# Shaping a minibinder for the helical face of TfoX

How does a small protein grip a surface where oily and charged side chains lie side by side? This site on the competence protein TfoX, from Bacteroidota, mixes isoleucine, phenylalanine and methionine with glutamate, arginine and lysine. A binder must cover the first group without stranding the second away from water or a partner.

The target, possibly a single domain of the protein: MEELSKLPNIGKTLAEKLVLIGIENASQLRNTGTENVFIRLKTVDKDACINMLCAIEGAILGIRWHDLEKVRKEELKAFFRMTNIS

The starting minibinder, 92 residues long: MSEAEKRVVERQIERMEKEGVEEVLGDGAKNEARLKFLIKVLEAEYLKPVKKFIKKNAKELKRVLRKIAEEGKDRELALKAIEIVERVVKER

Here is the predicted structure of the unmutated complex.
């Protein structure tokens, strides 16, 4: 649990939610992958937002989410919209 | 559909082909977001790679989706996805 909080972009609250969905360390986070982690996260946080999705991606890459490449950020936004259809 | 949306859709069908439809869709934690995402992927059937994927994998897609529908909670979304698969298969 402490290892997750050492990653960029992951604060205490997000780390606790990741543990709830079975993601306990950086290796599990990376192996599960950004989109799949987010889908699981929606089971415990229906209001999971685009900023949280970007935070997970940056944590996996080891960078601040503001530094994500524009193309990748656009892909994450598209994915986010597809998971929230009405 | 935007180029970003196309890449997201194509990446998901590649994932399902590589890892298996059941592995991708049938993990132990069912959730609405996964089925909504699948429906958006299937609705992009006007893209040749997506249409080819649906026709090739229709039997497995329907088998997995019927199991999800039998569980009840996400029945309507699962049935909607099955309807799309069946419509695509019936087209030439």
């Amino acid at each position: 649990m402490e290892e997750l909080s050492k990653l960029p972009n992951i604060g205490k609250t997000l780390a606790e939610k990741l543990v709830l969905i079975g993601i306990e360390n950086a290796s599990q986070l990376r192996n599960t992958g950004t989109e799949n982690v987010f889908i699981r996260l929606k089971t415990v946080d229906k209001d999971a937002c685009i900023n949280m999705l970007c935070a997970i991606e940056g944590a996996i890459l080891g960078i601040r989410w503001h530094d994500l490449e524009k193309v990748r950020k656009e892909e994450l936004k598209a994915f986010f919209r597809m998971t929230n259809i009405s | 559909m935007s180029e970003a949306e196309k890449r997201v859709v194509e990446r998901q069908i590649e994932r399902m082909e590589k890892e298996g439809v059941e592995e991708v869709l049938g993990d132990g934690a069912k959730n609405e977001a996964r089925l909504k995402f699948l429906i958006k992927v299937l609705e992009a059937e006007y893209l040749k790679p997506v249409k080819k994927f649906i026709k090739k994998n229709a039997k497995e897609l329907k088998r997995v989706l019927r199991k999800i529908a039998e569980e009840g909670k996400d029945r309507e979304l699962a049935l909607k996805a099955i309807e799309i698969v069946e419509r695509v298969v019936k087209e030439r």

All structures here are models, and every effect on binding is a computational judgment of a predicted interface, with nothing measured. In each round, a script makes substitutions in the best design so far, called the baseline. Substituted residues always belong to the binder.

## Helix 1 and helix 3

What does Glu10 to Arg do? Glu10 lies in helix 1 and has no lasting contact with the target. The predicted effect is about neutral, and the baseline stays. Arg10 finds no partner either, which probably explains why reversing the charge matters so little. Elsewhere, binder Ala33 slips off target Thr83.

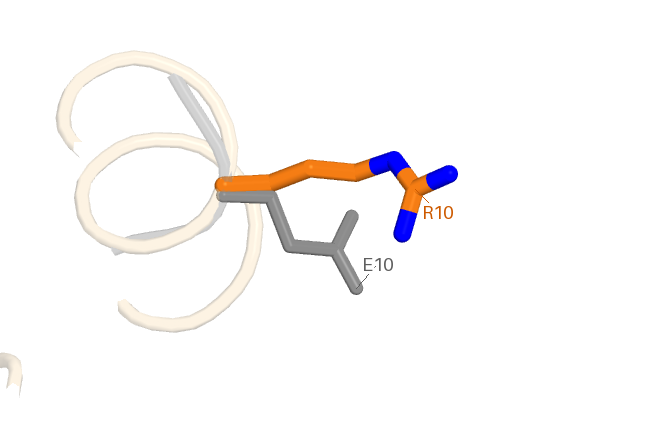
Glu10 to Arg, with the old side chain gray and the new one orange; target residues, blue in these close-ups, are too distant to appear. Throughout, dashed lines are the polar contacts of just the one model drawn; the description keeps to bonds found in a majority of the models.

What follows from Val9 to Ile, Ile13 to Val, Arg34 to Phe and Lys48 to Pro? Val9 in helix 1 rests on target Met82, and Arg34 in helix 3 on target Ile39. Ile13 in helix 1 and Lys48 in helix 4 have no steady partners. The predicted effect is positive, and all four substitutions enter the baseline. Ile9 and Phe34 keep the same partners, while binder Glu5 loses its salt bridge to target Arg81 in this model. An aromatic ring plausibly suits isoleucine better than a charged arginine does, but no single change can take the credit.

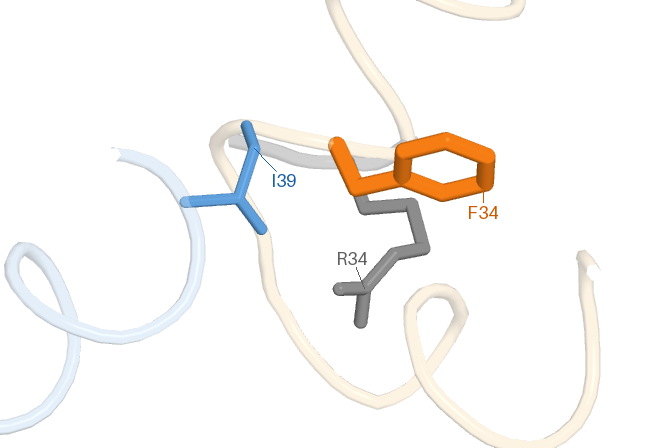
Arg34 to Phe beside target Ile39.

How does the design take Arg11 to Ser, Asn31 to Lys, Phe34 to Leu and Lys36 to Phe? Arg11 in helix 1 forms a salt bridge with target Glu75, close to the like charge of Arg72. Asn31, in a loop, hydrogen-bonds to the backbone of target Ile39, whose side chain Phe34 touches. Lys36 in helix 3 lies against target Thr83 and Ile85 and bonds to the Ile85 backbone. The predicted effect is strongly negative, and the model cannot place the binder reliably. Removing polar anchors from several parts of the site at once may be the cause.

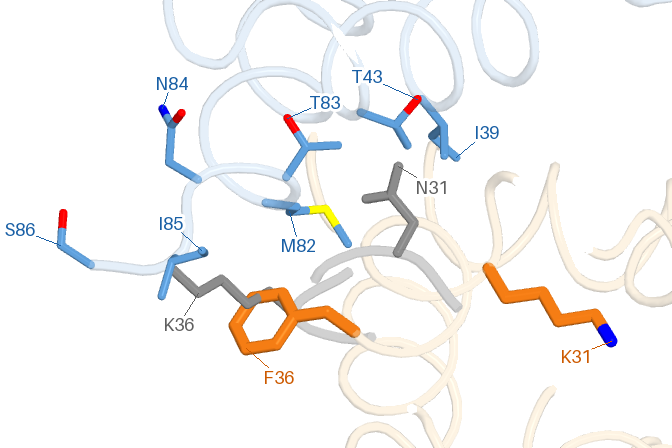
Lys36 to Phe and Asn31 to Lys, with target Ile39, Thr43 and the stretch from Met82 to Ser86.

What happens with Lys40 to Ser alone? This helix 3 lysine leans on target Met82 and Ile85. Here the predicted effect is positive, and Ser40 is carried forward. Serine still touches Met82, and the binder's own Ile39 now reaches target Ile85. Shortening the side chain probably lets a hydrophobic neighbor take over where a long, charged residue had been.

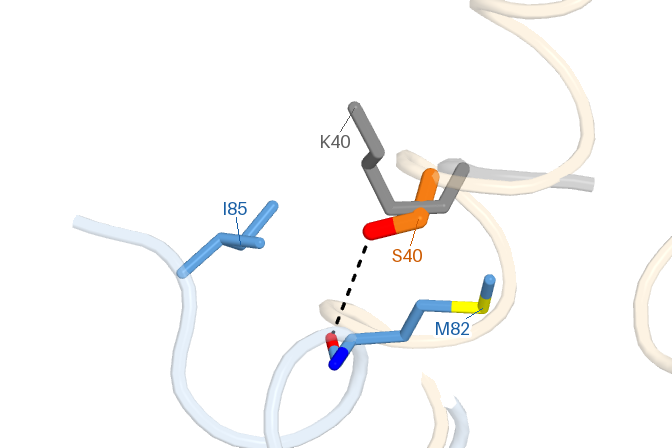
Lys40 to Ser with target Met82 and Ile85.

## Around target Glu75, Phe79 and Met82

What comes of Val8 to Ile with Arg11 to Lys? Val8 in helix 1 nestles against target Glu75, Phe79 and Met82, while Arg11 pairs with Glu75. The pair has a negative predicted effect and is dropped. Ile8 loses Met82, and Lys11 loses the salt bridge while remaining near target Arg72. Both swaps look conservative, but isoleucine may fit this spot less neatly, and the shorter lysine seems to keep the repulsion without the attraction.

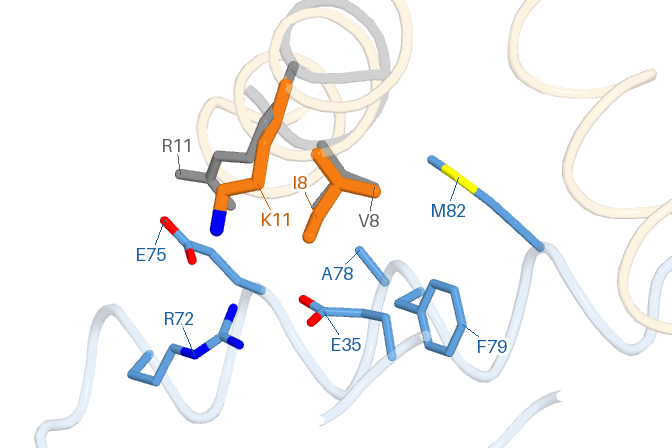
Val8 to Ile and Arg11 to Lys, with target residues including Arg72, Glu75, Phe79 and Met82.

What about Ala4 to Phe, Glu5 to Leu, Arg11 to Asn and Phe37 to Ser? In helix 1, Ala4 sits against target Glu74 and Glu75, Glu5 touches Met82 and again pairs with Arg81, and Arg11 pairs with Glu75. Phe37 in helix 3 covers target Phe79 and Met82, with a backbone-to-backbone hydrogen bond to Met82. The predicted effect is severely negative, with no dependable binding geometry. The set removes charge pairs and an aromatic ring and adds bulk at position 4, any of which could contribute.

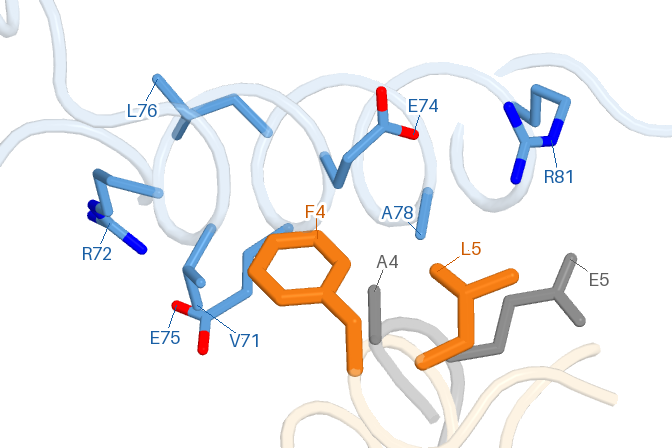
Ala4 to Phe and Glu5 to Leu, laid onto the baseline's pose near target Glu74, Glu75, Ala78 and Arg81.

How do Glu5 to Gln, Arg11 to Lys, Arg15 to Glu and Phe37 to Lys fare? Glu5 and Arg11 pair with target Arg81 and Glu75, Arg15 in helix 1 hydrogen-bonds to target Asn36, and Phe37 covers Phe79 and Met82. Together they have a large negative predicted effect, leaving the binder's position uncertain. Glutamine cannot form a salt bridge, and lysine at 37 would bring charge onto an oily patch, though their separate costs are unknown.

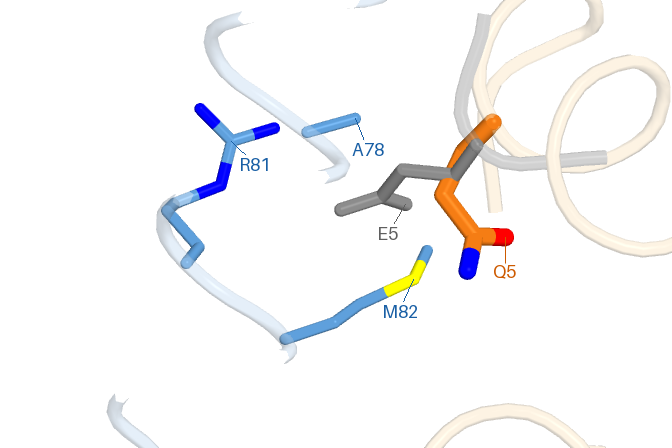
Glu5 to Gln, laid onto the baseline's pose beside target Ala78, Arg81 and Met82.

## Helix 3 and its surroundings

What is the result of Lys36 to Gln with Ile39 to Phe? Lys36 now runs along target Thr83, Asn84 and Ile85, bonding to the Ile85 backbone, and binder Ile39 also touches Ile85. The predicted effect is negative, so the baseline holds. Gln36 loses Asn84 and the hydrogen bond, while Phe39 stays on Ile85. Binder Arg15 trades target Asn36 for the backbone of target Asn31 and Thr32, and Phe37 replaces Phe34 on target Ile39. These shifts suggest that the binder is seated differently.

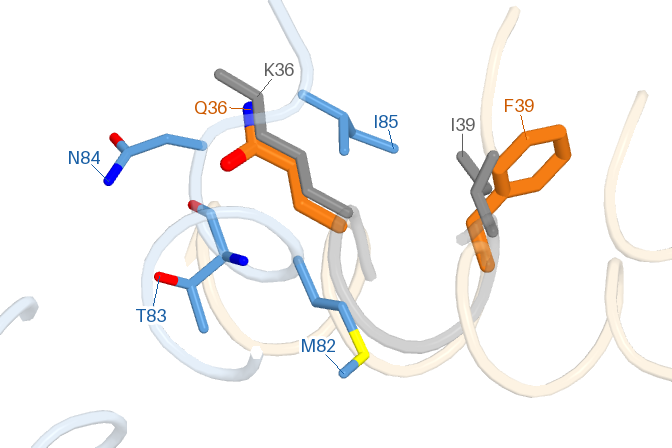
Lys36 to Gln and Ile39 to Phe, with target Met82, Thr83, Asn84 and Ile85.

What does Phe37 to Arg do on its own? The ring lies over target Phe79 and Met82. The predicted effect is sharply negative, and no trustworthy placement emerges. This round isolates position 37, and it agrees with the sets containing serine or lysine there. The patch probably needs a large nonpolar partner, since burying a charge against it carries a heavy cost in lost hydration.

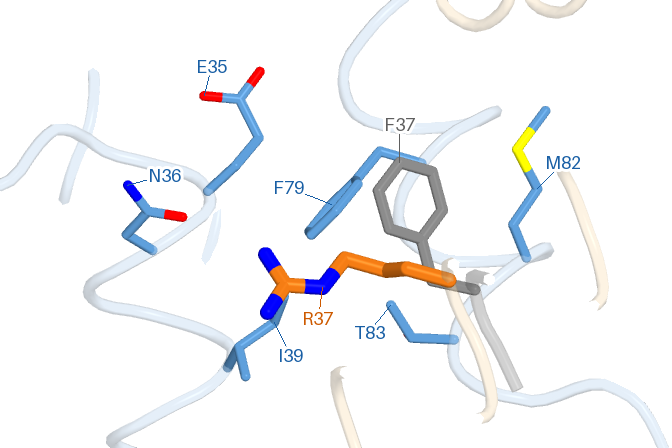
Phe37 to Arg, laid onto the baseline's pose among target residues including Ile39, Phe79 and Met82.

## The loop and the helices around it

Where do Val8 to Ile, Arg15 to Ile, Asn31 to Lys and Ser40 to Ala lead? Val8 touches target Glu75, Phe79 and Met82, and Ser40 also meets Met82. Arg15 bonds to target Asn36, and Asn31 to the backbone of target Ile39. The predicted effect is heavily negative, and the model settles on no convincing arrangement. Lost hydrogen bonds may add to a poorer fit at position 8, but the causes cannot be separated.

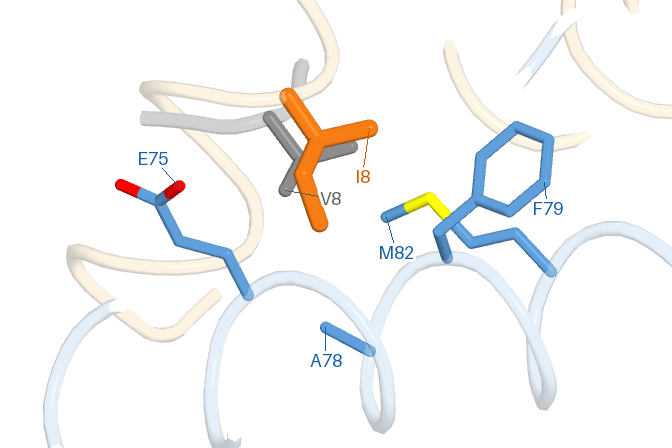
Val8 to Ile with target Glu75, Ala78, Phe79 and Met82.

What changes with Gly26 to Glu and Lys30 to Asn? Neither Gly26 in helix 2 nor Lys30 in the loop has a steady target partner. The predicted effect is positive, and both join the baseline. The new residues have none either, so their contacts do not explain the gain. Glutamate favors a helix more than glycine does, and a steadier binder is one possibility.

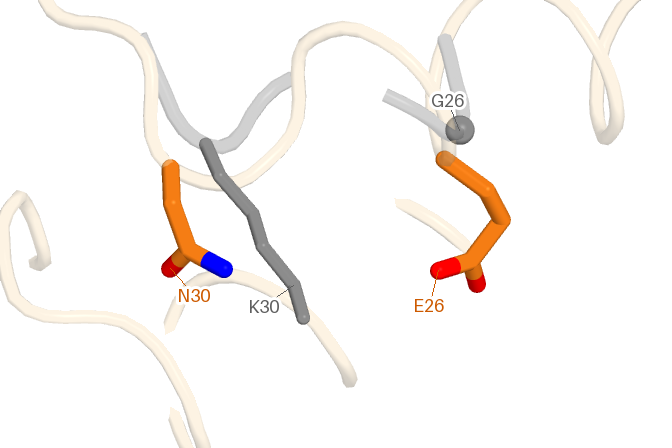
Gly26 to Glu and Lys30 to Asn, with no target residue near enough to draw.

What do Arg7 to Lys, Arg15 to Asp, Lys36 to Met and Ser40 to Gln produce? Arg7 in helix 1 forms a salt bridge with target Glu75, and Arg15 bonds to Asn36. Lys36 follows target Thr83 to Ile85, and Ser40 now hydrogen-bonds to the Met82 backbone. The result is a large negative predicted effect. Lys7 touches Glu75 without a salt bridge, Asp15 has no steady partner, and Met36 only grazes Met82 and Ile85.

Gln40 keeps its hydrogen bond and reaches target Ile85, which binder Ile39 loses, much as when lysine held position 40. Binder Asn31 also stops resting on target Ile39, and Phe37 loses its backbone bond to Met82. The damage is probably shared.

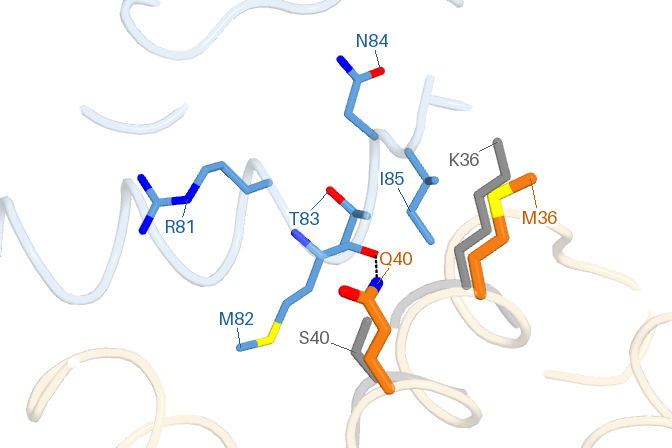
Lys36 to Met and Ser40 to Gln beside target Arg81 through Ile85.

How does the interface respond to Arg11 to Val, Arg15 to Trp, Asn31 to Tyr and Ala33 to Asp? The first three bond to target Glu75, Asn36 and the Ile39 backbone, respectively, while Ala33 in helix 3 touches target Lys42. The predicted effect is deeply negative, and the binding geometry is unresolved. Aspartate could in principle pair with Lys42, but hydrophobic or bulky replacements probably cannot reproduce the polar bonds given up.

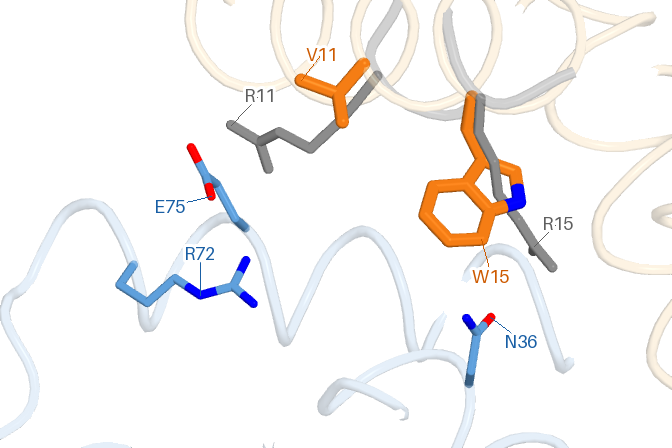
Arg11 to Val and Arg15 to Trp, laid onto the baseline's pose with target Asn36, Arg72 and Glu75.

## The edges of the site

What happens when Ala4 to Asn accompanies Lys36 to Gln? Ala4 meets target Glu74 and Glu75, while Lys36 spans Thr83 to Ile85. Their predicted effect is strongly negative. Asn4 keeps the same neighbors, and Gln36 again loses Asn84 and the bond to the Ile85 backbone. That repeated loss suggests lysine's reach matters. Asparagine, a poor helix former, may add a cost, but the contacts do not explain why this drop is larger.

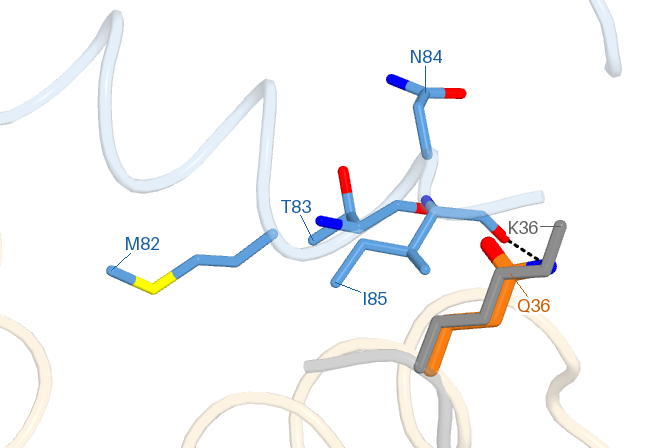
Lys36 to Gln with target Met82 through Ile85.

What follows from Arg7 to His and Ala33 to Asn? Arg7 pairs with target Glu75, and Ala33 rests on Lys42. The predicted effect is negative by a wide margin. His7 makes a hydrogen bond in place of the salt bridge, and Asn33 still touches Lys42. Binder Arg11 gains a salt bridge to target Glu35, but Glu5 loses target Ala78 and Arg81, and Asn31 no longer rests on target Ile39. Helix 1 seems to shift, and the new charge pair does not compensate.

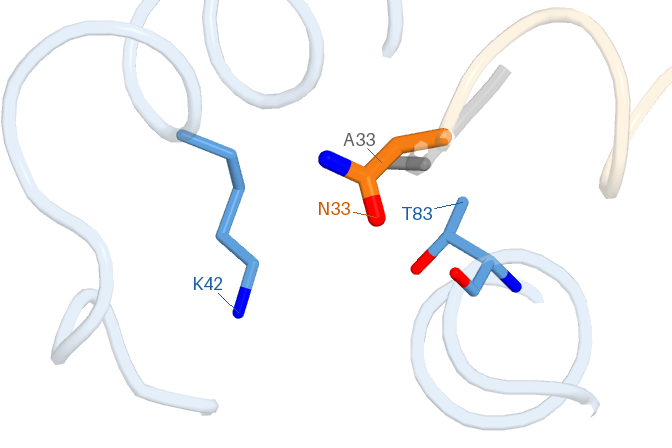
Ala33 to Asn with target Lys42 and Thr83.

What does Phe34 to Tyr do? Phe34 lies against target Ile39, and tyrosine adds only a hydroxyl. The predicted effect is negative, and phenylalanine stays. Tyr34 keeps the contact, but binder Arg15 loses its hydrogen bond to target Asn36. The hydroxyl gains no bonding partner on the target and may disturb the nearby fit.

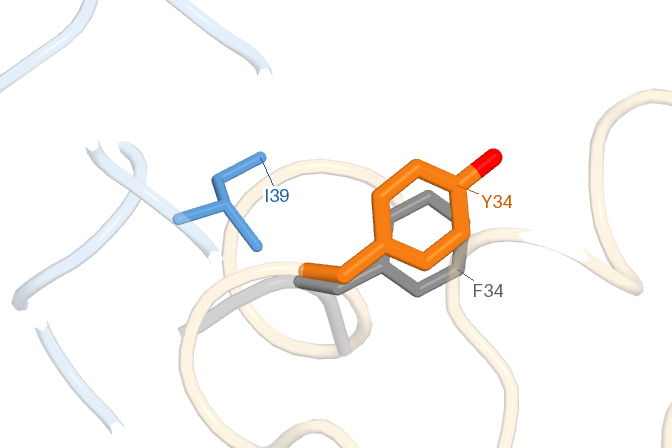
Phe34 to Tyr beside target Ile39.

## What this target asks of a binder

The best design overall carries Val9 to Ile, Ile13 to Val, Gly26 to Glu, Lys30 to Asn, Arg34 to Phe, Lys40 to Ser and Lys48 to Pro. Its interface is modelled with confidence, and its predicted binding is far better than that of the start.

Its sequence: MSEAEKRVIERQVERMEKEGVEEVLEDGANNEAFLKFLISVLEAEYLPPVKKFIKKNAKELKRVLRKIAEEGKDRELALKAIEIVERVVKER

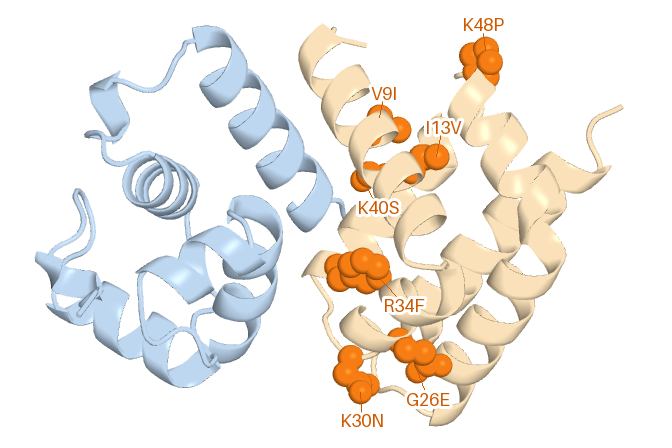
The final complex, with the target pale blue, the binder pale orange and side chains that differ from the start as orange spheres.

The predictions favor a nonpolar center, with binder Phe37, Val8 and Ile9 around target Phe79 and Met82. Beside it, they favor Phe34 on target Ile39 and a small serine at 40, which leaves room for binder Ile39 to meet target Ile85. The evidence is clearest at 34, 37 and 40, each of which was changed alone.

Around that center, they favor polar side chains of the right reach: Arg7 and Arg11 for target Glu75, Glu5 for Arg81, Arg15 for Asn36, and Asn31 and Lys36 for the backbone of target Ile39 and Ile85. Alanine appears to suit positions 4 and 33. These preferences are less certain because they come from combined substitutions.

The predictions argue against charge at 37, a hydroxyl on the ring at 34, a long side chain at 40, and giving up several polar anchors together. Even lysine is a doubtful stand-in for the arginines facing target Glu75.